Designing a minibinder against a putative pterin-4-alpha-carbinolamine dehydratase

The target is a putative pterin-4-alpha-carbinolamine dehydratase from Burkholderiales.

Target sequence: MITTAELLTKKCHHQQAALSDAQVQEYLAAVPAWQIQDGRVTRRFDFKNYYETLAFVNAIAYMIHAEDHHPVLNITYNHCTVKYHTHSVNAGQGGLSENDFICAAKVDAIYAGSYSESKS

Starting binder: QNFYREALKAIEALSEDPNGELNAWFDEDGRAVAEYRNSRTGDVRHLRSAEGMSMRDFFRQLLAMQ

Structures and outcomes alike are computed, so a prediction rather than a laboratory measurement decides how each mutant fares.

1. What happens if the starting binder, our first incumbent, takes Leu22 to Arg and Leu63 to Phe? Leu22, in its first strand, lies against target Ile75 and shares a backbone hydrogen bond with it, while Leu63, in its second helix, touches target Asn58. The mutant underperforms in silico and is set aside. It has no reliable placement on the target. A charge beside a hydrophobic residue may be costly, but the bulkier Phe could also be responsible.

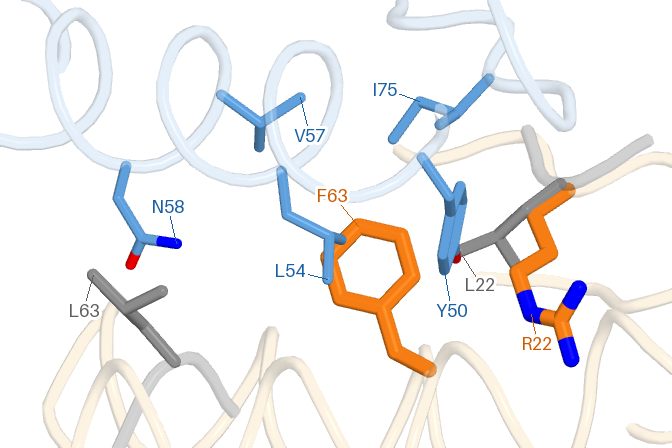
Binder Leu22 to Arg and Leu63 to Phe, with old side chains in gray, new ones in orange, and target Tyr50, Leu54, Val57, Asn58 and Ile75 in blue. These views use one predicted model apiece and draw its polar contacts as dashes; the text counts only contacts that most of the models share.

2. What about Glu21 to Leu, in the binder's first strand, where Glu hydrogen-bonds to target Asn74 and rests against target Thr76? The mutation is predicted to impair binding, so Glu stays. The arrangement of the complex is again uncertain, but a Leu side chain cannot hydrogen-bond, which probably matters beside these polar residues.

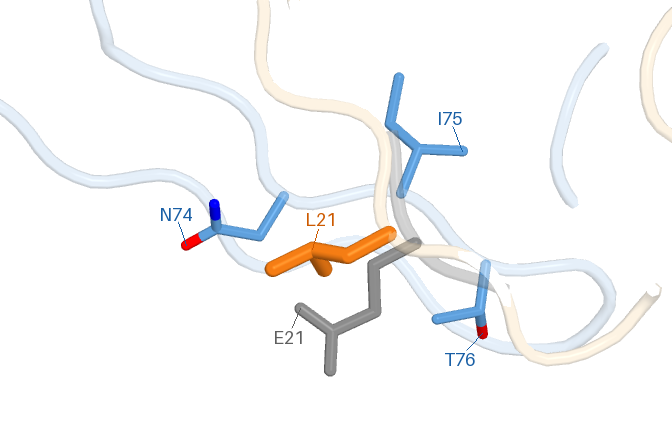
Binder Glu21 to Leu, with target Asn74, Ile75 and Thr76.

3. How does the binder fare with Ser15 to Leu and Phe59 to Met? Ser15, in the first helix, touches target Tyr50, and Phe59, in the second, meets target Val57, Leu73 and Ile75. The modelled interface improves, and this mutant becomes the incumbent. The binder shifts: its Leu15 reaches target Leu54 and Ile75, its Glu12 and Glu16 meet target Tyr50, and its Leu14 leaves target Ile75 and Thr76. Met59 has no lasting contact. Burying Leu against hydrophobic surface is a plausible reason, though neither mutation is tested alone.

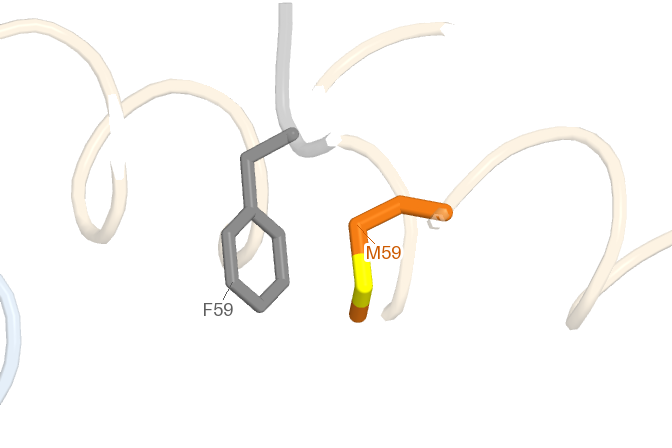
Binder Phe59 to Met, with the old binder overlaid on the new pose and no target residue near enough to draw.

4. Binder Glu16 now touches target Tyr50 from a loop, while binder Met59 has no regular partner. What do Glu16 to Pro and Met59 to Phe do? Together they outperform the incumbent in silico, and both are kept. Pro16 still meets Tyr50, the restored Phe59 does not recover its contacts, and binder Leu8 gains target Leu54. Pro may stiffen the loop, and Phe may support the binder's own fold.

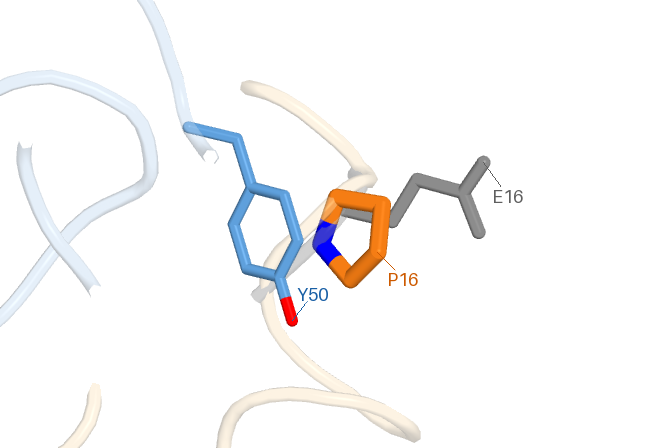
Binder Glu16 to Pro, beside target Tyr50.

5. In the binder's strand, Asn23 lies against target Asn74 and hydrogen-bonds to it. What would you expect from Asn23 to Asp? It is predicted to be tolerated, with no clear gain, so Asn stays. Asp keeps both interactions, presumably because it has a similar shape and can still accept a hydrogen bond.

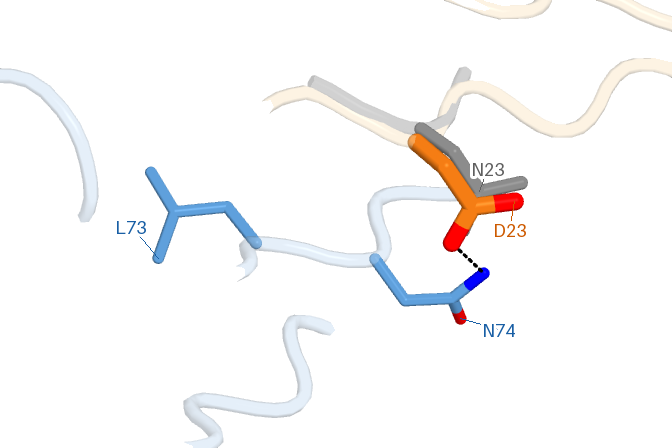
Binder Asn23 to Asp, with target Leu73 and Asn74.

6. What if the binder takes Glu12 to Leu and Glu28 to Leu? Glu12 touches target Leu54 from the first helix, and Glu28 touches target His87 from a loop. This mutant is a poorer predicted binder and is dropped. Yet both contacts survive, and Leu12 adds contact and a backbone hydrogen bond with target Tyr50. The contacts do not explain the decline.

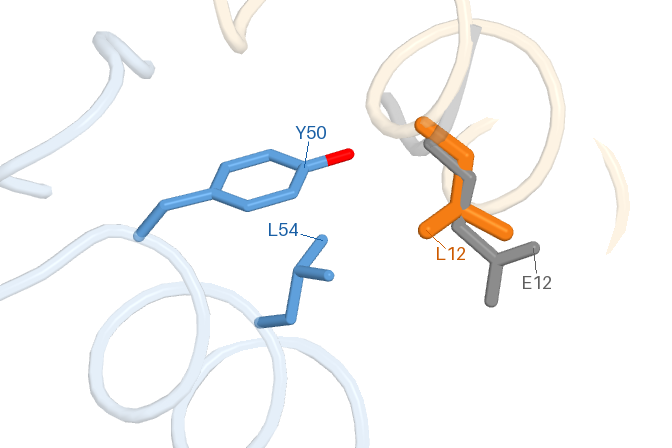
Binder Glu12 to Leu, with target Tyr50 and Leu54.

7. And binder Glu28 to Gln alone, which removes the charge next to target His87? Predicted binding is essentially unchanged, and the incumbent stands. Gln still touches His87, although binder Leu8 loses target Leu54. That loop contact apparently does not require a negative charge.

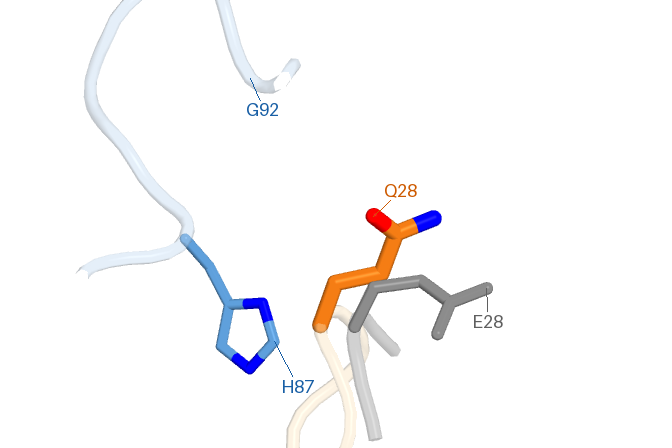
Binder Glu28 to Gln, with target His87 and Gly92.

8. How does Asn23 to Thr fare, at the binder position that touches and hydrogen-bonds to target Asn74? It is predicted to improve binding and is carried forward. Thr makes the same interactions, so the contacts offer no explanation. Being branched at the beta carbon, it favors strand geometry more than Asn or Asp does, and may steady the strand that pairs with the target.

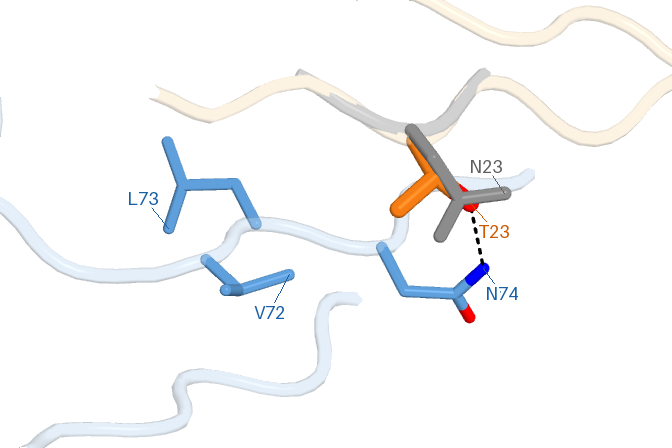
Binder Asn23 to Thr, with target Val72, Leu73 and Asn74.

9. Binder Pro16 now only grazes target Tyr50. What follows from Pro16 to Ala? The modelled interface deteriorates, so Pro remains. Ala has no persistent contact, binder Tyr4 loses target His70, and binder Phe26 loses a backbone hydrogen bond to target His87. These distant losses suggest that the rigid Pro ring helps position the binder as a whole.

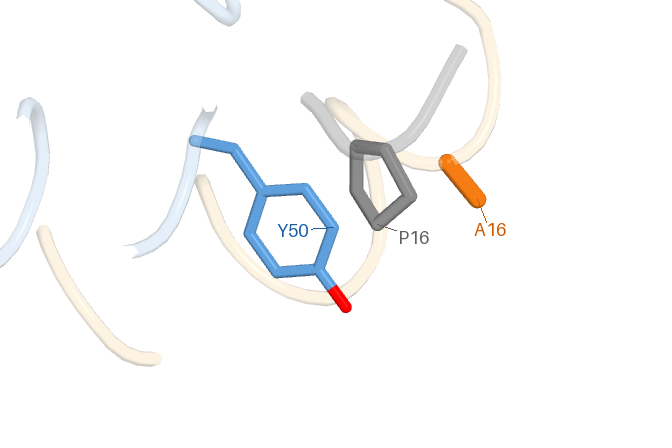
Binder Pro16 to Ala, beside target Tyr50.

10. At the binder's amino terminus, Gln1 makes a backbone hydrogen bond with target His65. What does Gln1 to Asp do? The mutation is predicted to be advantageous and joins the incumbent. Asp has no settled target contact, so the contacts leave the gain unexplained. One possibility is that its negative charge stabilizes the start of the first helix.

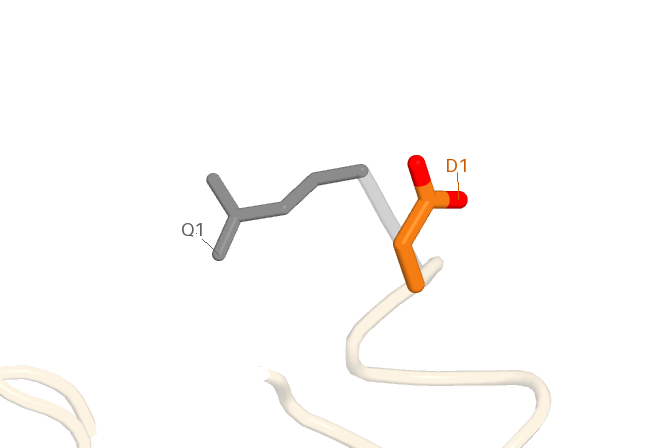
Binder Gln1 to Asp, with the old binder overlaid on the new pose and no target residue within drawing range.

11. Binder Ala24 pairs with target Leu73 through a hydrogen bond between their backbones. What happens with Ala24 to Ile? The mutant is a better predicted binder and takes over as incumbent. Ile keeps that bond and adds side-chain contact with Leu73. It probably covers hydrophobic surface that a methyl group cannot reach, and its branched shape also suits a strand.

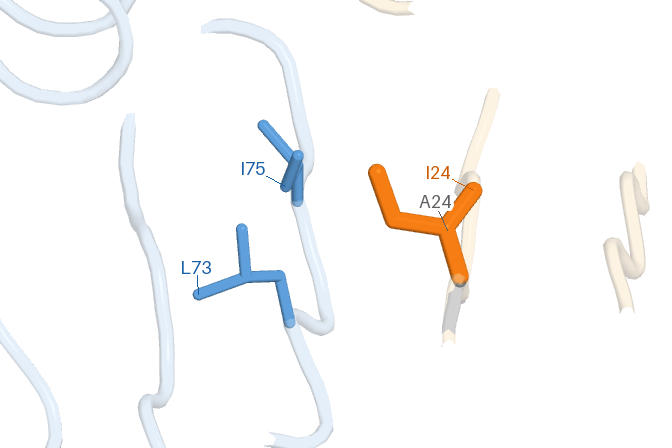
Binder Ala24 to Ile, with target Leu73 and Ile75.

12. What about Leu15 to Ala with Ile24 to Ala? Binder Leu15 now rests against target Ile75 and Thr76, and binder Ile24 against target Leu73. The pair is predicted to be damaging, and neither is kept. Ala15 merely brushes target Tyr50, and Ala24 retains only its backbone bond. Binder Tyr4 trades its hydrogen bond to target His70 for one to the backbone of target Pro71. Lost hydrophobic contact is the likely cost, though the share due to position 15 is uncertain.

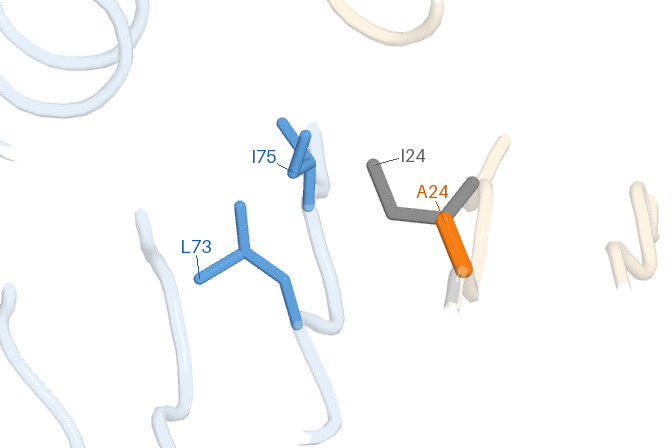
Binder Ile24 to Ala, with target Leu73 and Ile75.

13. And if Ile24 to Ala comes with Glu28 to Asp, shortening the binder side chains that touch target Leu73 and His87, respectively? This mutant underperforms in silico, leaving the incumbent in place. Asp28 still reaches His87, but Ala24 is left with just its backbone bond, and binder Phe26 loses its backbone hydrogen bond to His87. The result fits the earlier preference for Ile over Ala, although Asp may contribute.

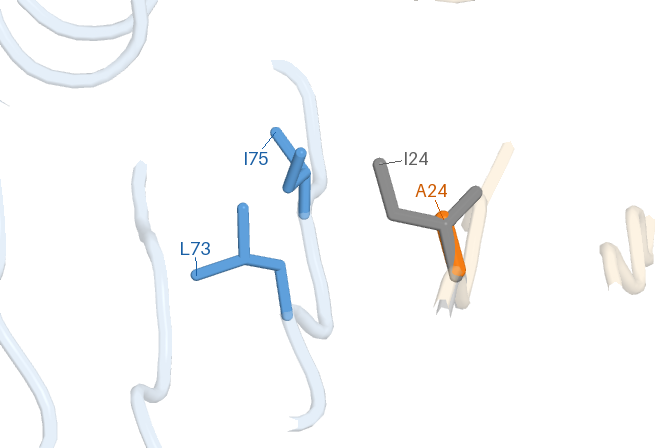
Binder Ile24 to Ala, shown beside target Leu73 and Ile75.

14. Ser49 sits in a binder loop with no consistent target contact. What would Ser49 to Lys do? The mutant performs about like the incumbent in silico, and Ser stays. Lys finds no partner either, so its added length and charge probably lie clear of the interface.

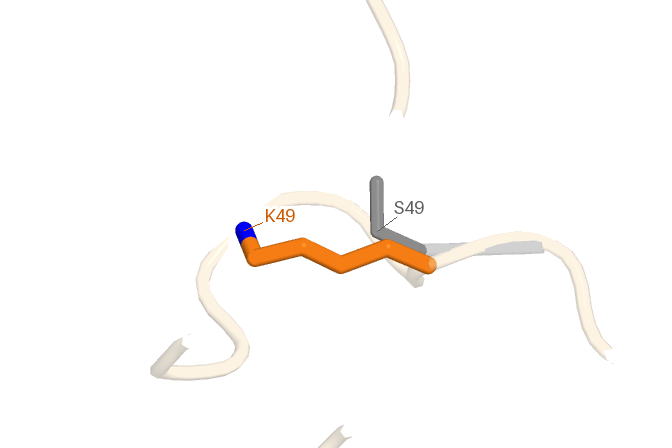
Binder Ser49 to Lys, with no target residue close enough to show.

15. How do Leu15 to Glu and Glu28 to Leu fare, given that binder Leu15 contacts target Ile75 and Thr76, and binder Glu28 contacts target His87? They are predicted to impair binding and are discarded. Leu28 keeps His87, but Glu15 makes no stable contact, and binder Glu12 loses target Leu54. A carboxylate probably suits the surface around Ile75 poorly. However, Leu28 also appears in an earlier unfavorable pair, so position 15 cannot take all the blame.

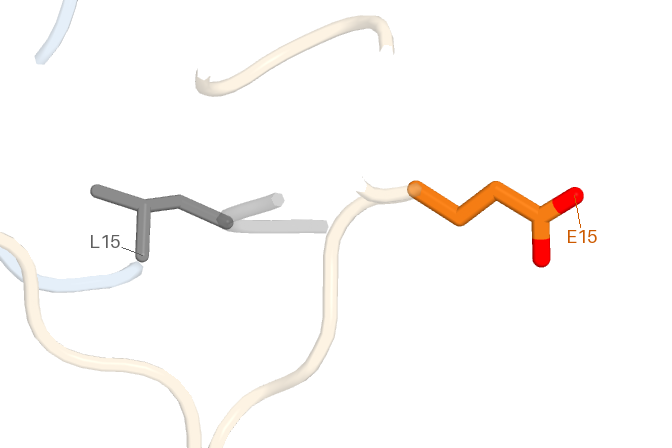
Binder Leu15 to Glu, with the old binder superimposed on the new pose and no target residue near enough to draw.

16. In the binder's first helix, Leu8 lies against target Val57 and Asn58. What comes of Leu8 to Ile? The modelled interface holds about level, and Leu is retained. Ile keeps both contacts and adds target Leu54. Either hydrophobic shape seems to serve against this target helix, and an extra contact need not bring a predicted gain.

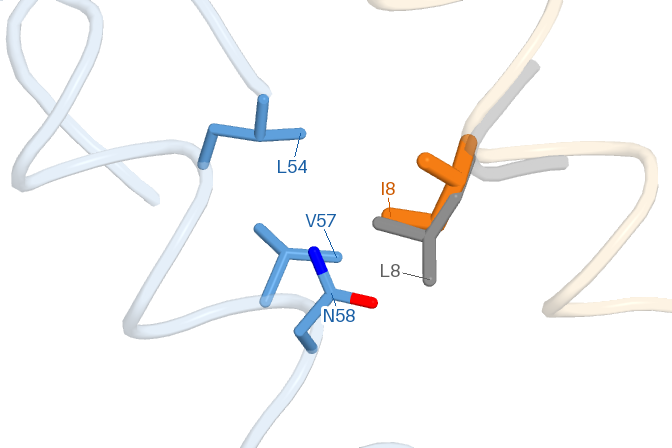
Binder Leu8 to Ile, with target Leu54, Val57 and Asn58.

17. What about Trp25 to Tyr, where the binder's strand lays an aromatic side chain against target Val72? The mutation is predicted to be tolerated but is not adopted. Tyr still covers Val72, while binder Thr23 loses some contact with target Asn74. The smaller ring appears sufficient for this small hydrophobic partner.

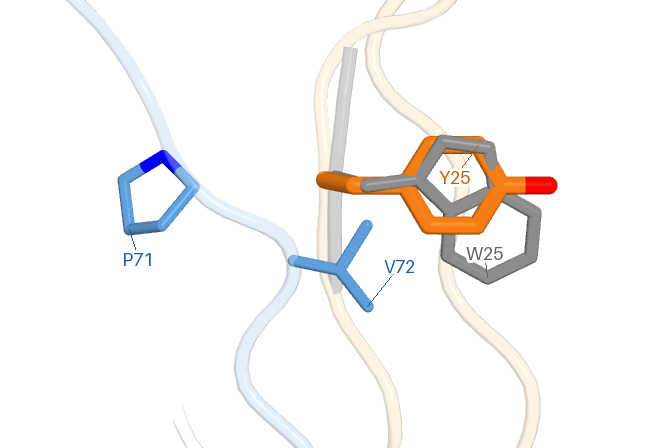
Binder Trp25 to Tyr, with target Pro71 and Val72.

18. Binder Leu22 now engages target Ile75 only through their backbone hydrogen bond. What do you expect of Leu22 to Val? Predicted binding hardly changes, and the incumbent remains. Val preserves the bond, which suggests that a smaller hydrophobic side chain can support the same strand pairing.

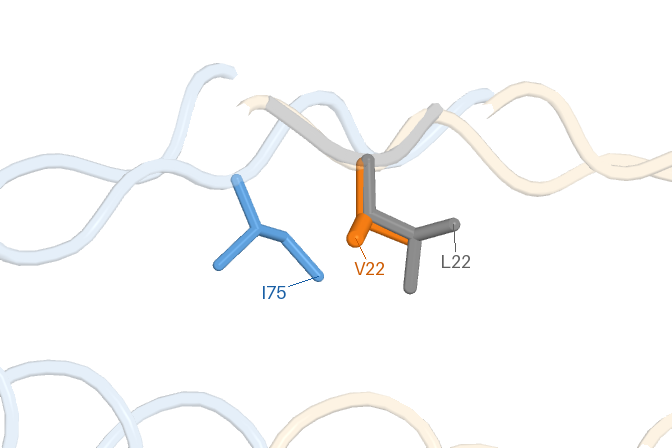
Binder Leu22 to Val, beside target Ile75.

19. What happens with Tyr4 to Gln and Glu21 to Leu? Tyr4, in the binder's first helix, nestles among target Ala61, Ile64, His70 and Leu73 and hydrogen-bonds to His70. Binder Glu21 touches target Asn74 and Thr76 and hydrogen-bonds to Asn74. The modelled interface deteriorates sharply, and the mutant is rejected. Gln4 meets target Asn58 and Tyr62 instead, and Leu21 touches Asn74 without a hydrogen bond. Binder Leu8 loses target Val57 and Asn58, and binder Ile11 loses target Ile75. The aromatic ring may anchor the helix, but Glu21 to Leu is unfavorable by itself in the starting binder, so both mutations may contribute.

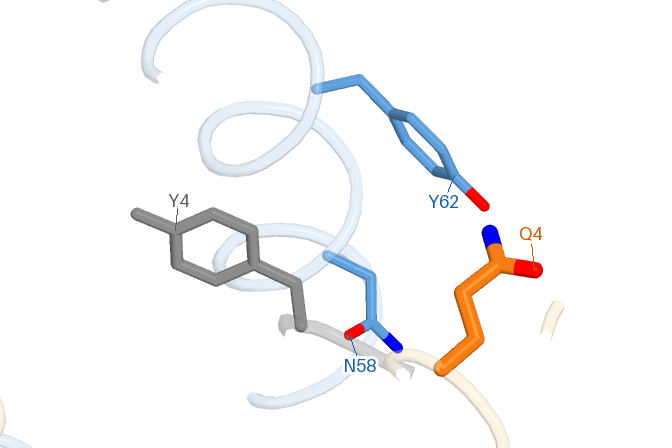
Binder Tyr4 to Gln, with the old binder overlaid on the new pose, beside target Asn58 and Tyr62.

The best design of the series is mutant 11, a far better predicted binder than the start. It carries Gln1 to Asp, Ser15 to Leu, Glu16 to Pro, Asn23 to Thr and Ala24 to Ile, and its interface is modelled with confidence.

Final binder: DNFYREALKAIEALLPDPNGELTIWFDEDGRAVAEYRNSRTGDVRHLRSAEGMSMRDFFRQLLAMQ

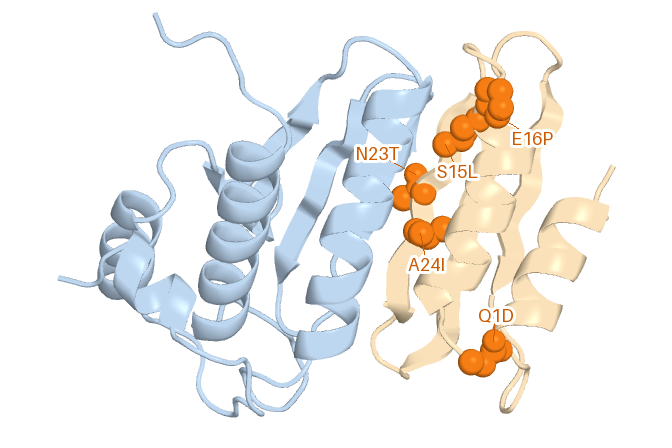
The whole final complex, with the target in pale blue, the binder in pale orange and the side chains that differ from the start as orange spheres.

What, then, does this target want from a binder? The predictions favor a strand whose backbone pairs with target Ile75 and Leu73 through binder positions 22 and 24. Along that strand they favor Glu21 and Thr23 for hydrogen bonds to target Asn74, and Ile24 to cover target Leu73. Leu or Val serves at position 22, and Trp or Tyr at 25.

Beside the strand, they favor a binder helix with a largely hydrophobic face: Tyr4 among target Ala61, Ile64, His70 and Leu73, Leu or Ile at position 8 against target Val57, and Ile11 and Leu15 against target Ile75. Binder Pro16 and Asp1 are preferred despite little or no direct contact, and either Glu or Gln at position 28 suits target His87.

The predictions argue against Leu at binder position 21 and Ala at 16 or 24. Gln4, Leu12, Ala or Glu at 15, Arg22, Leu or Asp at 28, and Phe63 are also suspect in the binder, though each is tested only alongside another mutation.